# Fitting an antibody Fv to the exposed face of azurin

The binder covers a mixed patch of azurin. Helical residues line one part of it, among them Glu30, Ala31, Thr41, Val44, Asn49, Tyr106, Ala107 and Leu108. Strand residues such as Glu7, His110, Gly111 and Thr112 form another part, and loop residues including Met1, Asn6, Met32, Pro103 and Gly104 fill in the rest. Much of this surface is nonpolar, with polar groups scattered through it. Azurin is a small bacterial copper protein that carries electrons.

Structures and binding effects alike are computed here; nothing has been measured in a laboratory.

Target, azurin: MQYDNNELTAPATCKEITVTLHHTGKLAKEAMGHNWVLVNTPDVAAVANAGMAAGLASNYVAAGDKRVLAATKVVGGGESTSVTFSTAALKKGGSYAYLCTFPGHYALMHGTFKFE

Starting antibody, heavy and light variable domains: VH: DVQLQESGPSLVKPSQTLSLTCSVTGDSIAFQAWSWIRKFPGNRLEYMGFVLRLDITGYNPSLKSRISITRDTSKNQYYLDLNSVTTEDTATYYCANLAQGYWGQGTLVTVSA VL: DIVLTQSPATLSVTPGNSVSLSCRASQSVHQFLHWYQQKSHESPRLLIKYASTRHSGIPSRFSGSGSGTDFTLSINSVETEDFGMYFCQQSNKQNWTFGGGTKLEIK

The predicted pose of the binder on its target:
Amino acid sequence: MQYDNNELTAPATCKEITVTLHHTGKLAKEAMGHNWVLVNTPDVAAVANAGMAAGLASNYVAAGDKRVLAATKVVGGGESTSVTFSTAALKKGGSYAYLCTFPGHYALMHGTFKFE
Amino acid sequence: DVQLQESGPSLVKPSQTLSLTCSVTGDSIAFQAWSWIRKFPGNRLEYMGFVLRLDITGYNPSLKSRISITRDTSKNQYYLDLNSVTTEDTATYYCANLAQGYWGQGTLVTVSA
Amino acid sequence: DIVLTQSPATLSVTPGNSVSLSCRASQSVHQFLHWYQQKSHESPRLLIKYASTRHSGIPSRFSGSGSGTDFTLSINSVETEDFGMYFCQQSNKQNWTFGGGTKLEIK
Repeated sequence: MQYDNNELTAPATCKEITVTLHHTGKLAKEAMGHNWVLVNTPDVAAVANAGMAAGLASNYVAAGDKRVLAATKVVGGGESTSVTFSTAALKKGGSYAYLCTFPGHYALMHGTFKFE
Repeated sequence: DVQLQESGPSLVKPSQTLSLTCSVTGDSIAFQAWSWIRKFPGNRLEYMGFVLRLDITGYNPSLKSRISITRDTSKNQYYLDLNSVTTEDTATYYCANLAQGYWGQGTLVTVSA
Repeated sequence: DIVLTQSPATLSVTPGNSVSLSCRASQSVHQFLHWYQQKSHESPRLLIKYASTRHSGIPSRFSGSGSGTDFTLSINSVETEDFGMYFCQQSNKQNWTFGGGTKLEIK
């Protein structure tokens, strides 16, 4: 129960990024859902906690949470999802993290996002 | 507002099973990773493992054949069982939620004949 | 396992002075490095998460820096309640590991 990689890199010259999440497990999304949520590093815990309170119907991301830079929906085993997002809010060399906001997962499911 | 409290025996004989309980108040254990950590004489900390929702566990490979972490959400408690202990298992045992920064007070367990 | 090496093992300081504690990882842990304080007869207290973010309620005299393999905890103007053990911990890769600790003591 972790991402295949704990590092993703995109060139700072990119204006748009697409991230695809593949859930390679077998359990339904209600039991073992995963998403991919991009934040500034200081916001990891706060976004995870707000997401847990928001519930599965909101894909474990609080509606209108401005700390969320990009997010996929929650998927279950065998499913895939993607998000395409603008880099306008990103700064070259900034400190970014991605996490799974399904309750309890971010302690184990996180990685660094490099925009360089 | 969240409190964790370890309980169990302070003395265990070699070859026996060390069993500890963590009682949690102020938060539900149903939703997050709940861990056991131990501190040996000489101040060395060792991560032992965790339990998650659906009783999913992850264990330190050095302990994998001897450790079991379980939970009872109806009591809001989770447990450590460490089999076949030796004097080298003498340590202060902590329950913790590391991501949230919650730690119990710790309980010293001495393994001796 | 990722080995975290803390230095110095012991650091003696007069209250009011500033100190820096080092944690070096055997391989990159990116920003997933955390700092704890443990005073005698107390449980560990989370100080700094994700290399540089102070945990709620932690005084501003504590700060963290670094990424990758080299990390520093800085205590500006040490107070008498700051003496005790300091540990780094990585959450980049299971099994999670702790450093060997630095003892901060009165000079």

Binder residues carry the prefix H: or L: for their chain, residues without a prefix belong to azurin, and numbers run sequentially along each chain. The template is the best design so far, and every mutant is compared with it.

In the starting model, the heavy chain lies over the helical and loop side. H:Phe50 and H:Leu52 pack against Leu108, H:Leu52 also reaches Met1, and H:Gln100 hydrogen-bonds to Asn49 and Tyr106. The light chain covers the strands and the neighboring helix. There L:Gln31 hydrogen-bonds to Thr41 and Thr112, and L:Trp96 packs against Ala107 and Leu108.

## The third heavy loop and the second light loop

The first mutation is H:Ala99 to Arg, in CDR-H3. The alanine is a small side chain resting against Tyr106, next to the hydrogen-bonding H:Gln100. The arginine mutant ranks far lower than the template, which stays unchanged. The model no longer settles on a trustworthy placement for the antibody, so no new contacts can be read. A likely reason is that a long, charged side chain is too bulky for a spot that alanine fills.

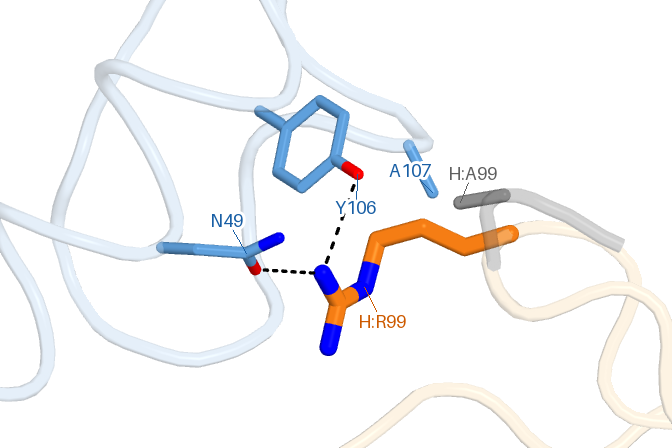
H:Ala99 to Arg near Asn49, Tyr106 and Ala107, with the old side chain in gray, the new one in orange and azurin's residues in blue. Dashes in these pictures mark polar contacts in a single prediction; the discussion ignores those that don't recur across predictions.

Next comes L:Tyr50 to Trp, in CDR-L2. The tyrosine packs against Thr41 and Val44 on the helical part of the surface. By the model, this mutant is far less likely to bind, and the template is kept. Again there is no dependable pose from which to read contacts. Both side chains are aromatic, so the loss may reflect tryptophan's greater bulk, though without a pose this stays a guess.

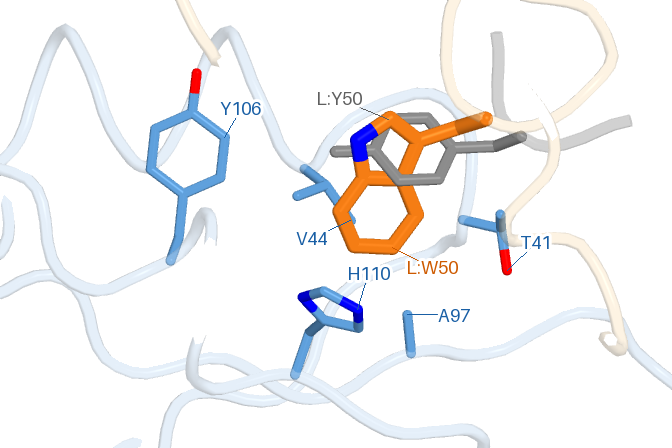
L:Tyr50 to Trp, shown with Thr41, Val44, Ala97, Tyr106 and His110.

## The first loops of both chains

In CDR-H1, H:Phe31 to Asn replaces a large aromatic ring with a small polar side chain. The phenylalanine packs against Pro103 in a target loop. Predicted affinity is about the same, and the template does not change. The asparagine still packs against Pro103, and the backbone at this position now pairs with the backbone of Gly104 through a hydrogen bond. That added bond may offset the lost hydrophobic surface.

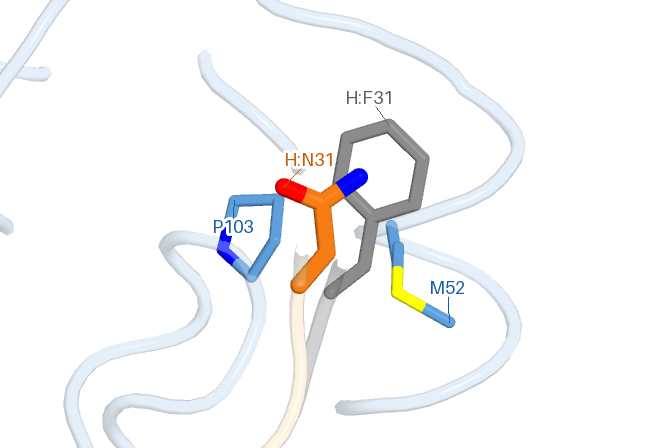
H:Phe31 to Asn, shown with Met52 and Pro103.

The matching loop of the light chain, CDR-L1, holds L:Phe32, which lies against His110, Gly111 and Thr112 on the strands. The mutation is L:Phe32 to Leu. It ranks far worse than the template, which is retained. The predicted complex loses its reliable placement, leaving no leucine contacts to describe. Leucine is hydrophobic too, but it is smaller and has no ring, so the flat aromatic surface is probably what this spot misses.

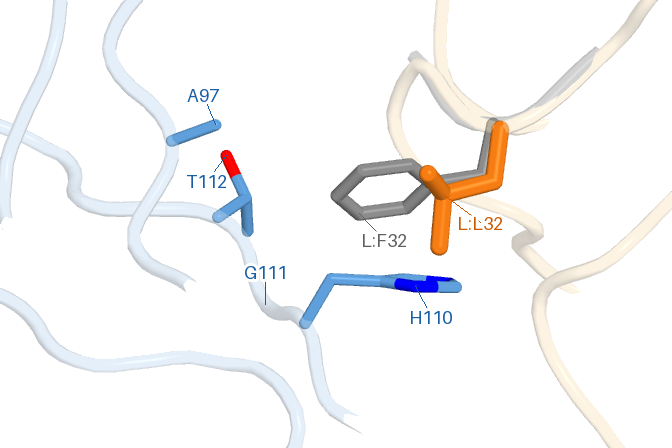
L:Phe32 to Leu, with the mutant laid onto the template's pose beside Ala97, His110, Gly111 and Thr112.

H:Ala33 to Leu returns to CDR-H1. The alanine there makes only marginal contact with Gly104 and Ala107. This mutant ranks better than the template and becomes the new one, so H:Leu33 is carried forward. The leucine packs against Ala107 and Leu108. The likely gain is simple: a larger hydrophobic side chain covers nonpolar target surface that alanine is too short to use.

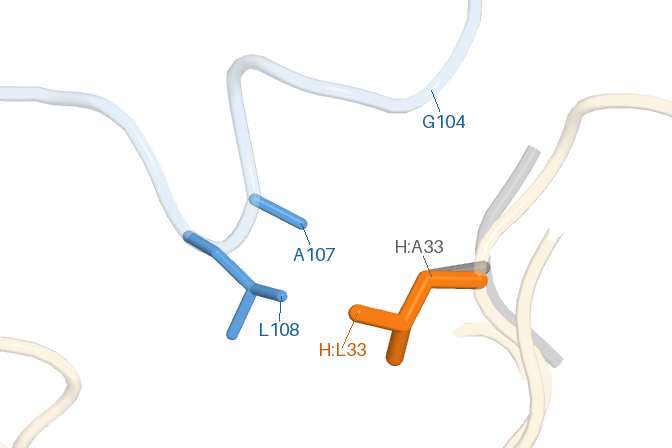
H:Ala33 to Leu, shown with Gly104, Ala107 and Leu108.

With H:Leu33 in place, the light chain's L:Phe32 is changed again, this time to Trp. In the template, the phenylalanine still packs against His110, Gly111 and Thr112. By the model, the mutant is more likely to bind, and it replaces the template. The tryptophan packs against Ala97, His110 and Gly111 and hydrogen-bonds to Thr112. Elsewhere, the backbone of H:Phe31 now bonds to that of Gly104, and L:Tyr50 gains a hydrogen bond to the backbone of Ala45. Tryptophan's larger aromatic surface and its ability to hydrogen-bond plausibly explain the improvement, perhaps helped by the two contacts gained at a distance.

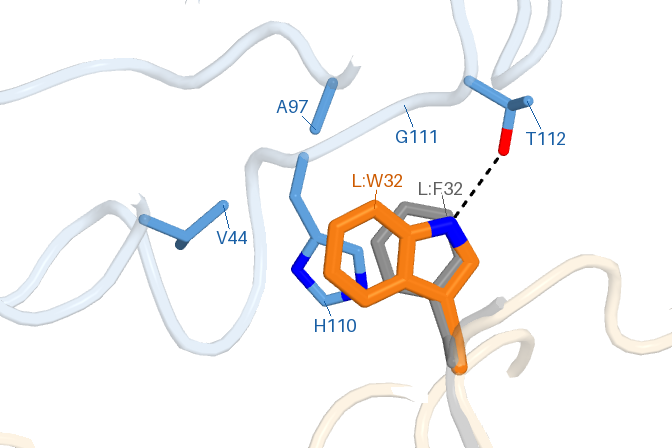
L:Phe32 to Trp, shown with Val44, Ala97, His110, Gly111 and Thr112.

The template now carries both H:Leu33 and L:Trp32. H:Ala30 to Leu enlarges a CDR-H1 side chain that has no lasting contact with azurin. Predicted affinity is essentially level with the template's, which is kept. The leucine finds no lasting contact either, and the only difference noted is that L:Gln31 now also packs against Thr41. Extra hydrophobic bulk can hardly help where it does not reach the target.

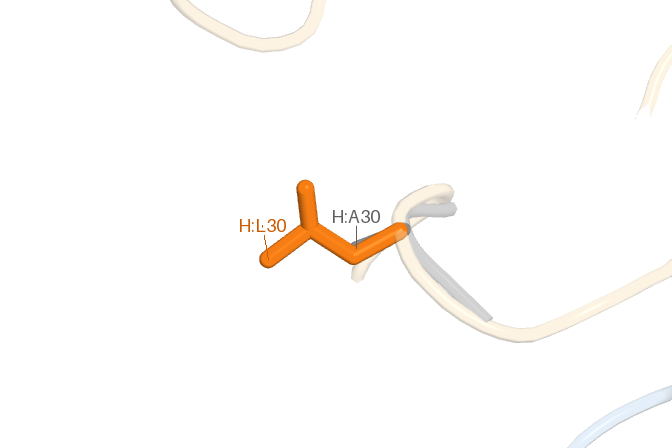
H:Ala30 to Leu, where no azurin residue is close enough to be drawn.

## The second heavy loop and the third light loop

H:Leu54 sits in CDR-H2, packed against Ala31. The mutation is H:Leu54 to Val, a slightly smaller side chain of the same hydrophobic kind. The mutant ranks level with the template, which stays. The valine only grazes Leu27, Ala31 and Met32. The weaker contact carries no visible penalty, which suggests that leucine's packing here adds little.

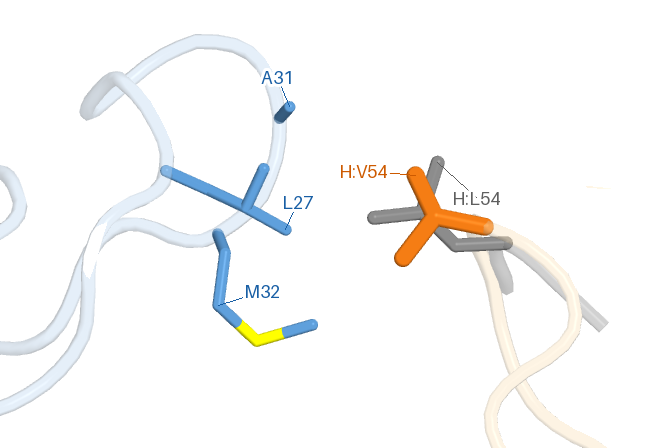
H:Leu54 to Val, shown with Leu27, Ala31 and Met32.

In CDR-L3, L:Ser91 to Asp introduces a negative charge. The serine's contribution comes from its backbone, which hydrogen-bonds to His110. The model finds the mutant about as likely to bind as the template, and nothing is carried forward. The backbone bond remains, and the aspartate also packs against His110. L:Gln31 gains packing on Thr41, while L:Tyr50 loses its bond to Ala45 and L:Gln94 its packing on Leu108. These gains and losses may roughly cancel out.

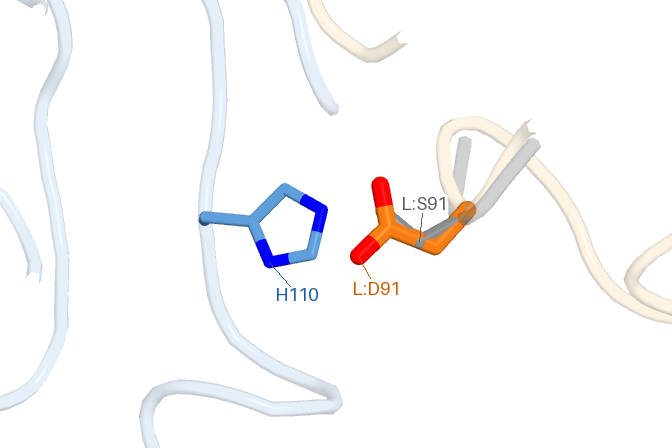
L:Ser91 to Asp, shown with His110.

## The first loops of both chains, revisited

H:Phe31 to Leu tries an aliphatic side chain in CDR-H1. In the current template, the phenylalanine packs against Pro103 and its backbone bonds to that of Gly104. Predicted affinity barely moves, and the template holds. The leucine keeps both interactions and adds packing on Met52, while H:Arg53 loses its hydrogen bond to the backbone of Glu30. Leucine is also hydrophobic, which probably lets it stand in for the ring against Pro103.

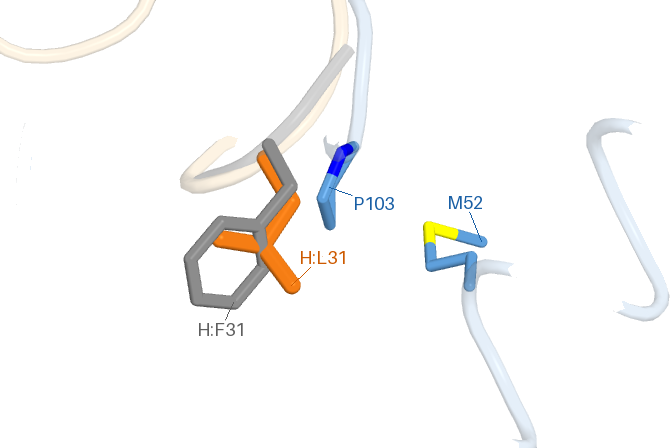
H:Phe31 to Leu, shown with Met52 and Pro103.

L:Trp32 to His changes the light chain's CDR-L1 tryptophan, which packs against Ala97, His110 and Gly111 and hydrogen-bonds to Thr112. The histidine mutant ranks far lower, so L:Trp32 remains in the template. The model gives no dependable pose, and the histidine's contacts cannot be read. Histidine is aromatic and can hydrogen-bond, but it is smaller and more polar, so it probably offers too little hydrophobic surface.

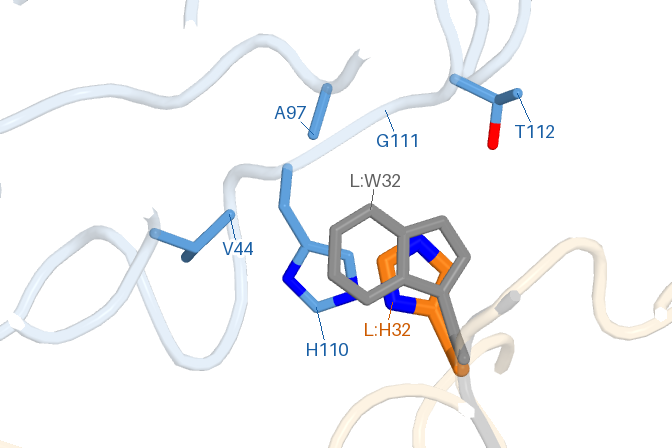
L:Trp32 to His, with the mutant laid onto the template's pose beside Val44, Ala97, His110, Gly111 and Thr112.

## The third and second light loops

L:Ser91 to Thr is a gentler change in CDR-L3, adding one methyl group at the residue whose backbone bonds to His110. The mutant and the template rank about equally, and the template is unchanged. The backbone bond persists. L:Gln31 gains packing on Thr41, and L:Gln94 no longer packs against Leu108. Since the bond to His110 does not come from the side chain, a small change there would be expected to matter little.

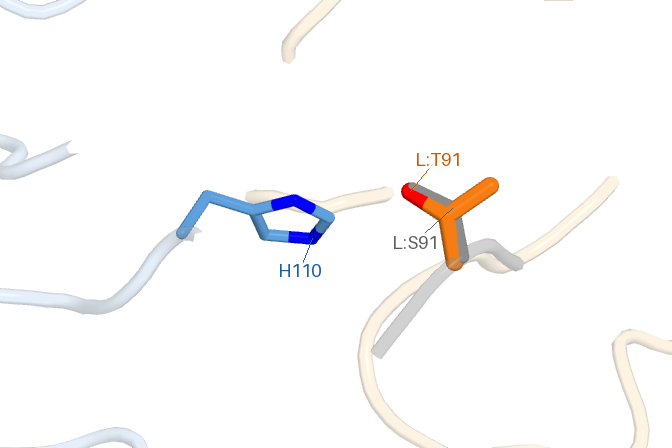
L:Ser91 to Thr, shown with His110.

L:Tyr50 to Gly removes a whole side chain from CDR-L2. The tyrosine packs against Thr41 and Val44 and hydrogen-bonds to the backbone of Ala45. Predicted affinity is lower than the template's, so the tyrosine stays. The glycine makes only slight contact with Thr41. The loss of both packing and the hydrogen bond is the probable cause.

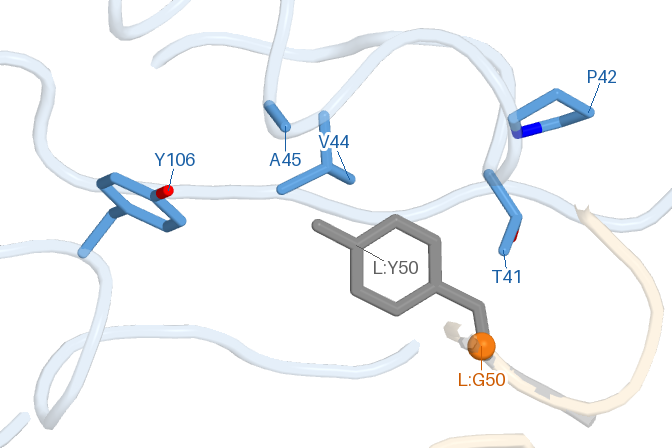
L:Tyr50 to Gly, shown with Thr41, Pro42, Val44, Ala45 and Tyr106.

## The second heavy loop and the first light loop

H:Arg53, in CDR-H2, hydrogen-bonds to the backbone of Glu30 and Ala31 and packs against Phe102. H:Arg53 to Gly takes all of that away. Even so, the mutant ranks about the same as the template, which is kept. The glycine has no lasting contact with azurin, and the backbone bond between H:Phe31 and Gly104 also disappears. H:Leu54 now packs against Met32 and L:Gln31 against Thr41. These new contacts may compensate in part, but the contacts alone do not fully explain so small an effect.

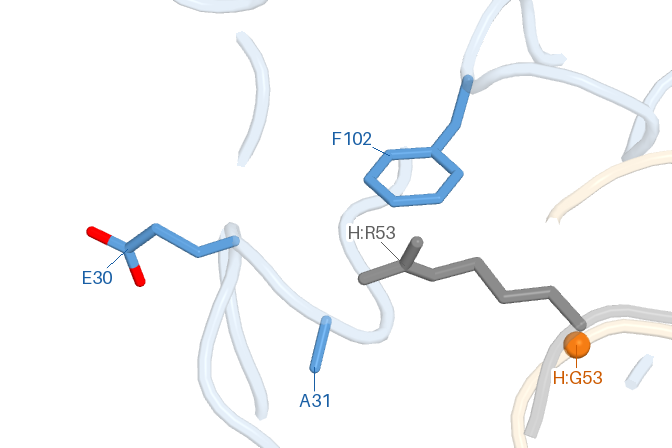
H:Arg53 to Gly, shown with Glu30, Ala31 and Phe102.

One position along, H:Leu54 to Arg swaps a hydrophobic side chain packed against Ala31 for a long, charged one. By the model, the mutant is neither clearly more nor clearly less likely to bind, and the template stands. The arginine still packs against Ala31. Its long carbon chain can probably cover the alanine much as leucine does.

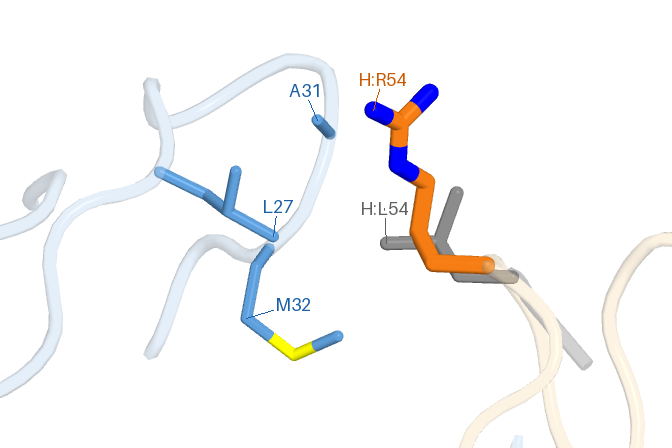
H:Leu54 to Arg, shown with Leu27, Ala31 and Met32.

L:His30 to Phe, in CDR-L1, replaces one aromatic ring with a larger, less polar one. The histidine packs against Glu7 and Thr112. Ranking is again about even, and the template remains. The phenylalanine keeps both neighbors and adds Lys114. These are largely polar partners, which may be why extra hydrophobic surface brings no clear gain.

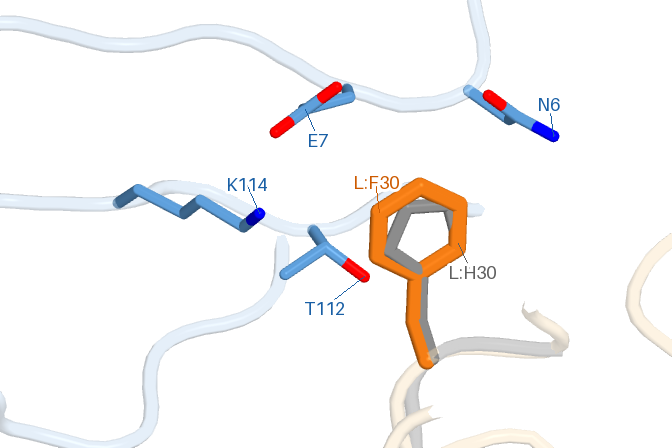
L:His30 to Phe, shown with Asn6, Glu7, Thr112 and Lys114.

H:Arg53 to Thr puts a short polar side chain where the arginine bonds to the backbone of Glu30 and Ala31 and packs against Phe102. The mutant matches the template in predicted affinity, and the template is not replaced. The threonine only brushes Met32 and His105, while H:Leu54 picks up packing on Met32 and L:Gln31 on Thr41. As with glycine, the arginine's contacts seem to be worth little overall.

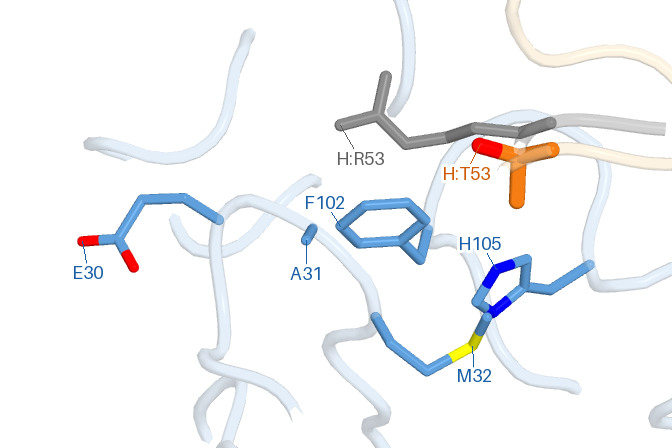
H:Arg53 to Thr, shown with Glu30, Ala31, Met32, Phe102 and His105.

The best design overall is therefore the starting antibody with H:Ala33 to Leu and L:Phe32 to Trp. It ranks far better than the start, and its interface is predicted with confidence.

Best design, heavy and light variable domains: VH: DVQLQESGPSLVKPSQTLSLTCSVTGDSIAFQLWSWIRKFPGNRLEYMGFVLRLDITGYNPSLKSRISITRDTSKNQYYLDLNSVTTEDTATYYCANLAQGYWGQGTLVTVSA VL: DIVLTQSPATLSVTPGNSVSLSCRASQSVHQWLHWYQQKSHESPRLLIKYASTRHSGIPSRFSGSGSGTDFTLSINSVETEDFGMYFCQQSNKQNWTFGGGTKLEIK

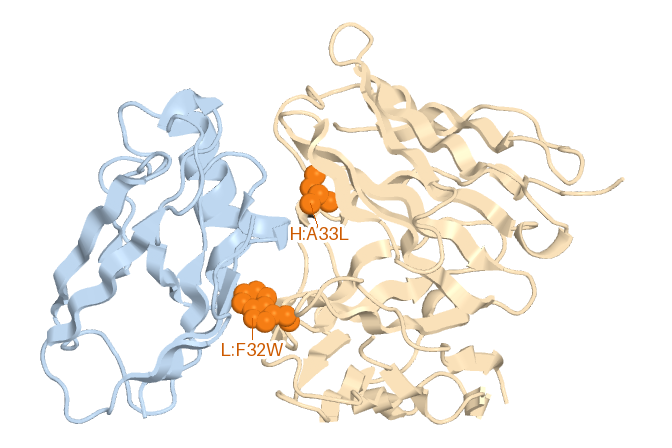
The whole complex, with azurin in pale blue, the antibody in pale orange and the side chains that differ from the start as orange spheres.

## What this face of azurin wants from a binder

The predictions favor a broad aromatic side chain at L:32, against Ala97, His110, Gly111 and Thr112. Tryptophan ranks above phenylalanine, while leucine and histidine both fall far behind. Size and aromatic character appear to matter together, and tryptophan's hydrogen bond to Thr112 may add to them. Tryptophan was tried only with H:Leu33 already present, so its benefit without that leucine is unknown.

At H:33, they favor a hydrophobic side chain long enough to cover Ala107 and Leu108. Leucine improves on alanine, and nothing larger was tried. At L:50, they favor tyrosine: glycine gives up its contacts, and tryptophan does much worse, although it was tested only in the starting design. H:99 is best kept small, since arginine there ranks far lower, though no other replacement was tested.

Other contacts look more forgiving. H:31 accepts phenylalanine, asparagine or leucine, and H:54 accepts leucine, valine or arginine. H:53 tolerates the loss of arginine, L:91 takes serine, threonine or aspartate while its backbone bond to His110 persists, and L:30 takes histidine or phenylalanine. At H:30, a larger side chain that touches nothing brings no gain. A contact in a model is thus no proof that the residue matters. H:Gln100 and L:Trp96 look central, but neither was mutated, so their importance remains open.

For the next design, the predictions favor keeping L:Trp32, H:Leu33, L:Tyr50 and H:Ala99. They advise against bulk at H:99 or beyond tyrosine at L:50, and against small or more polar replacements at L:32.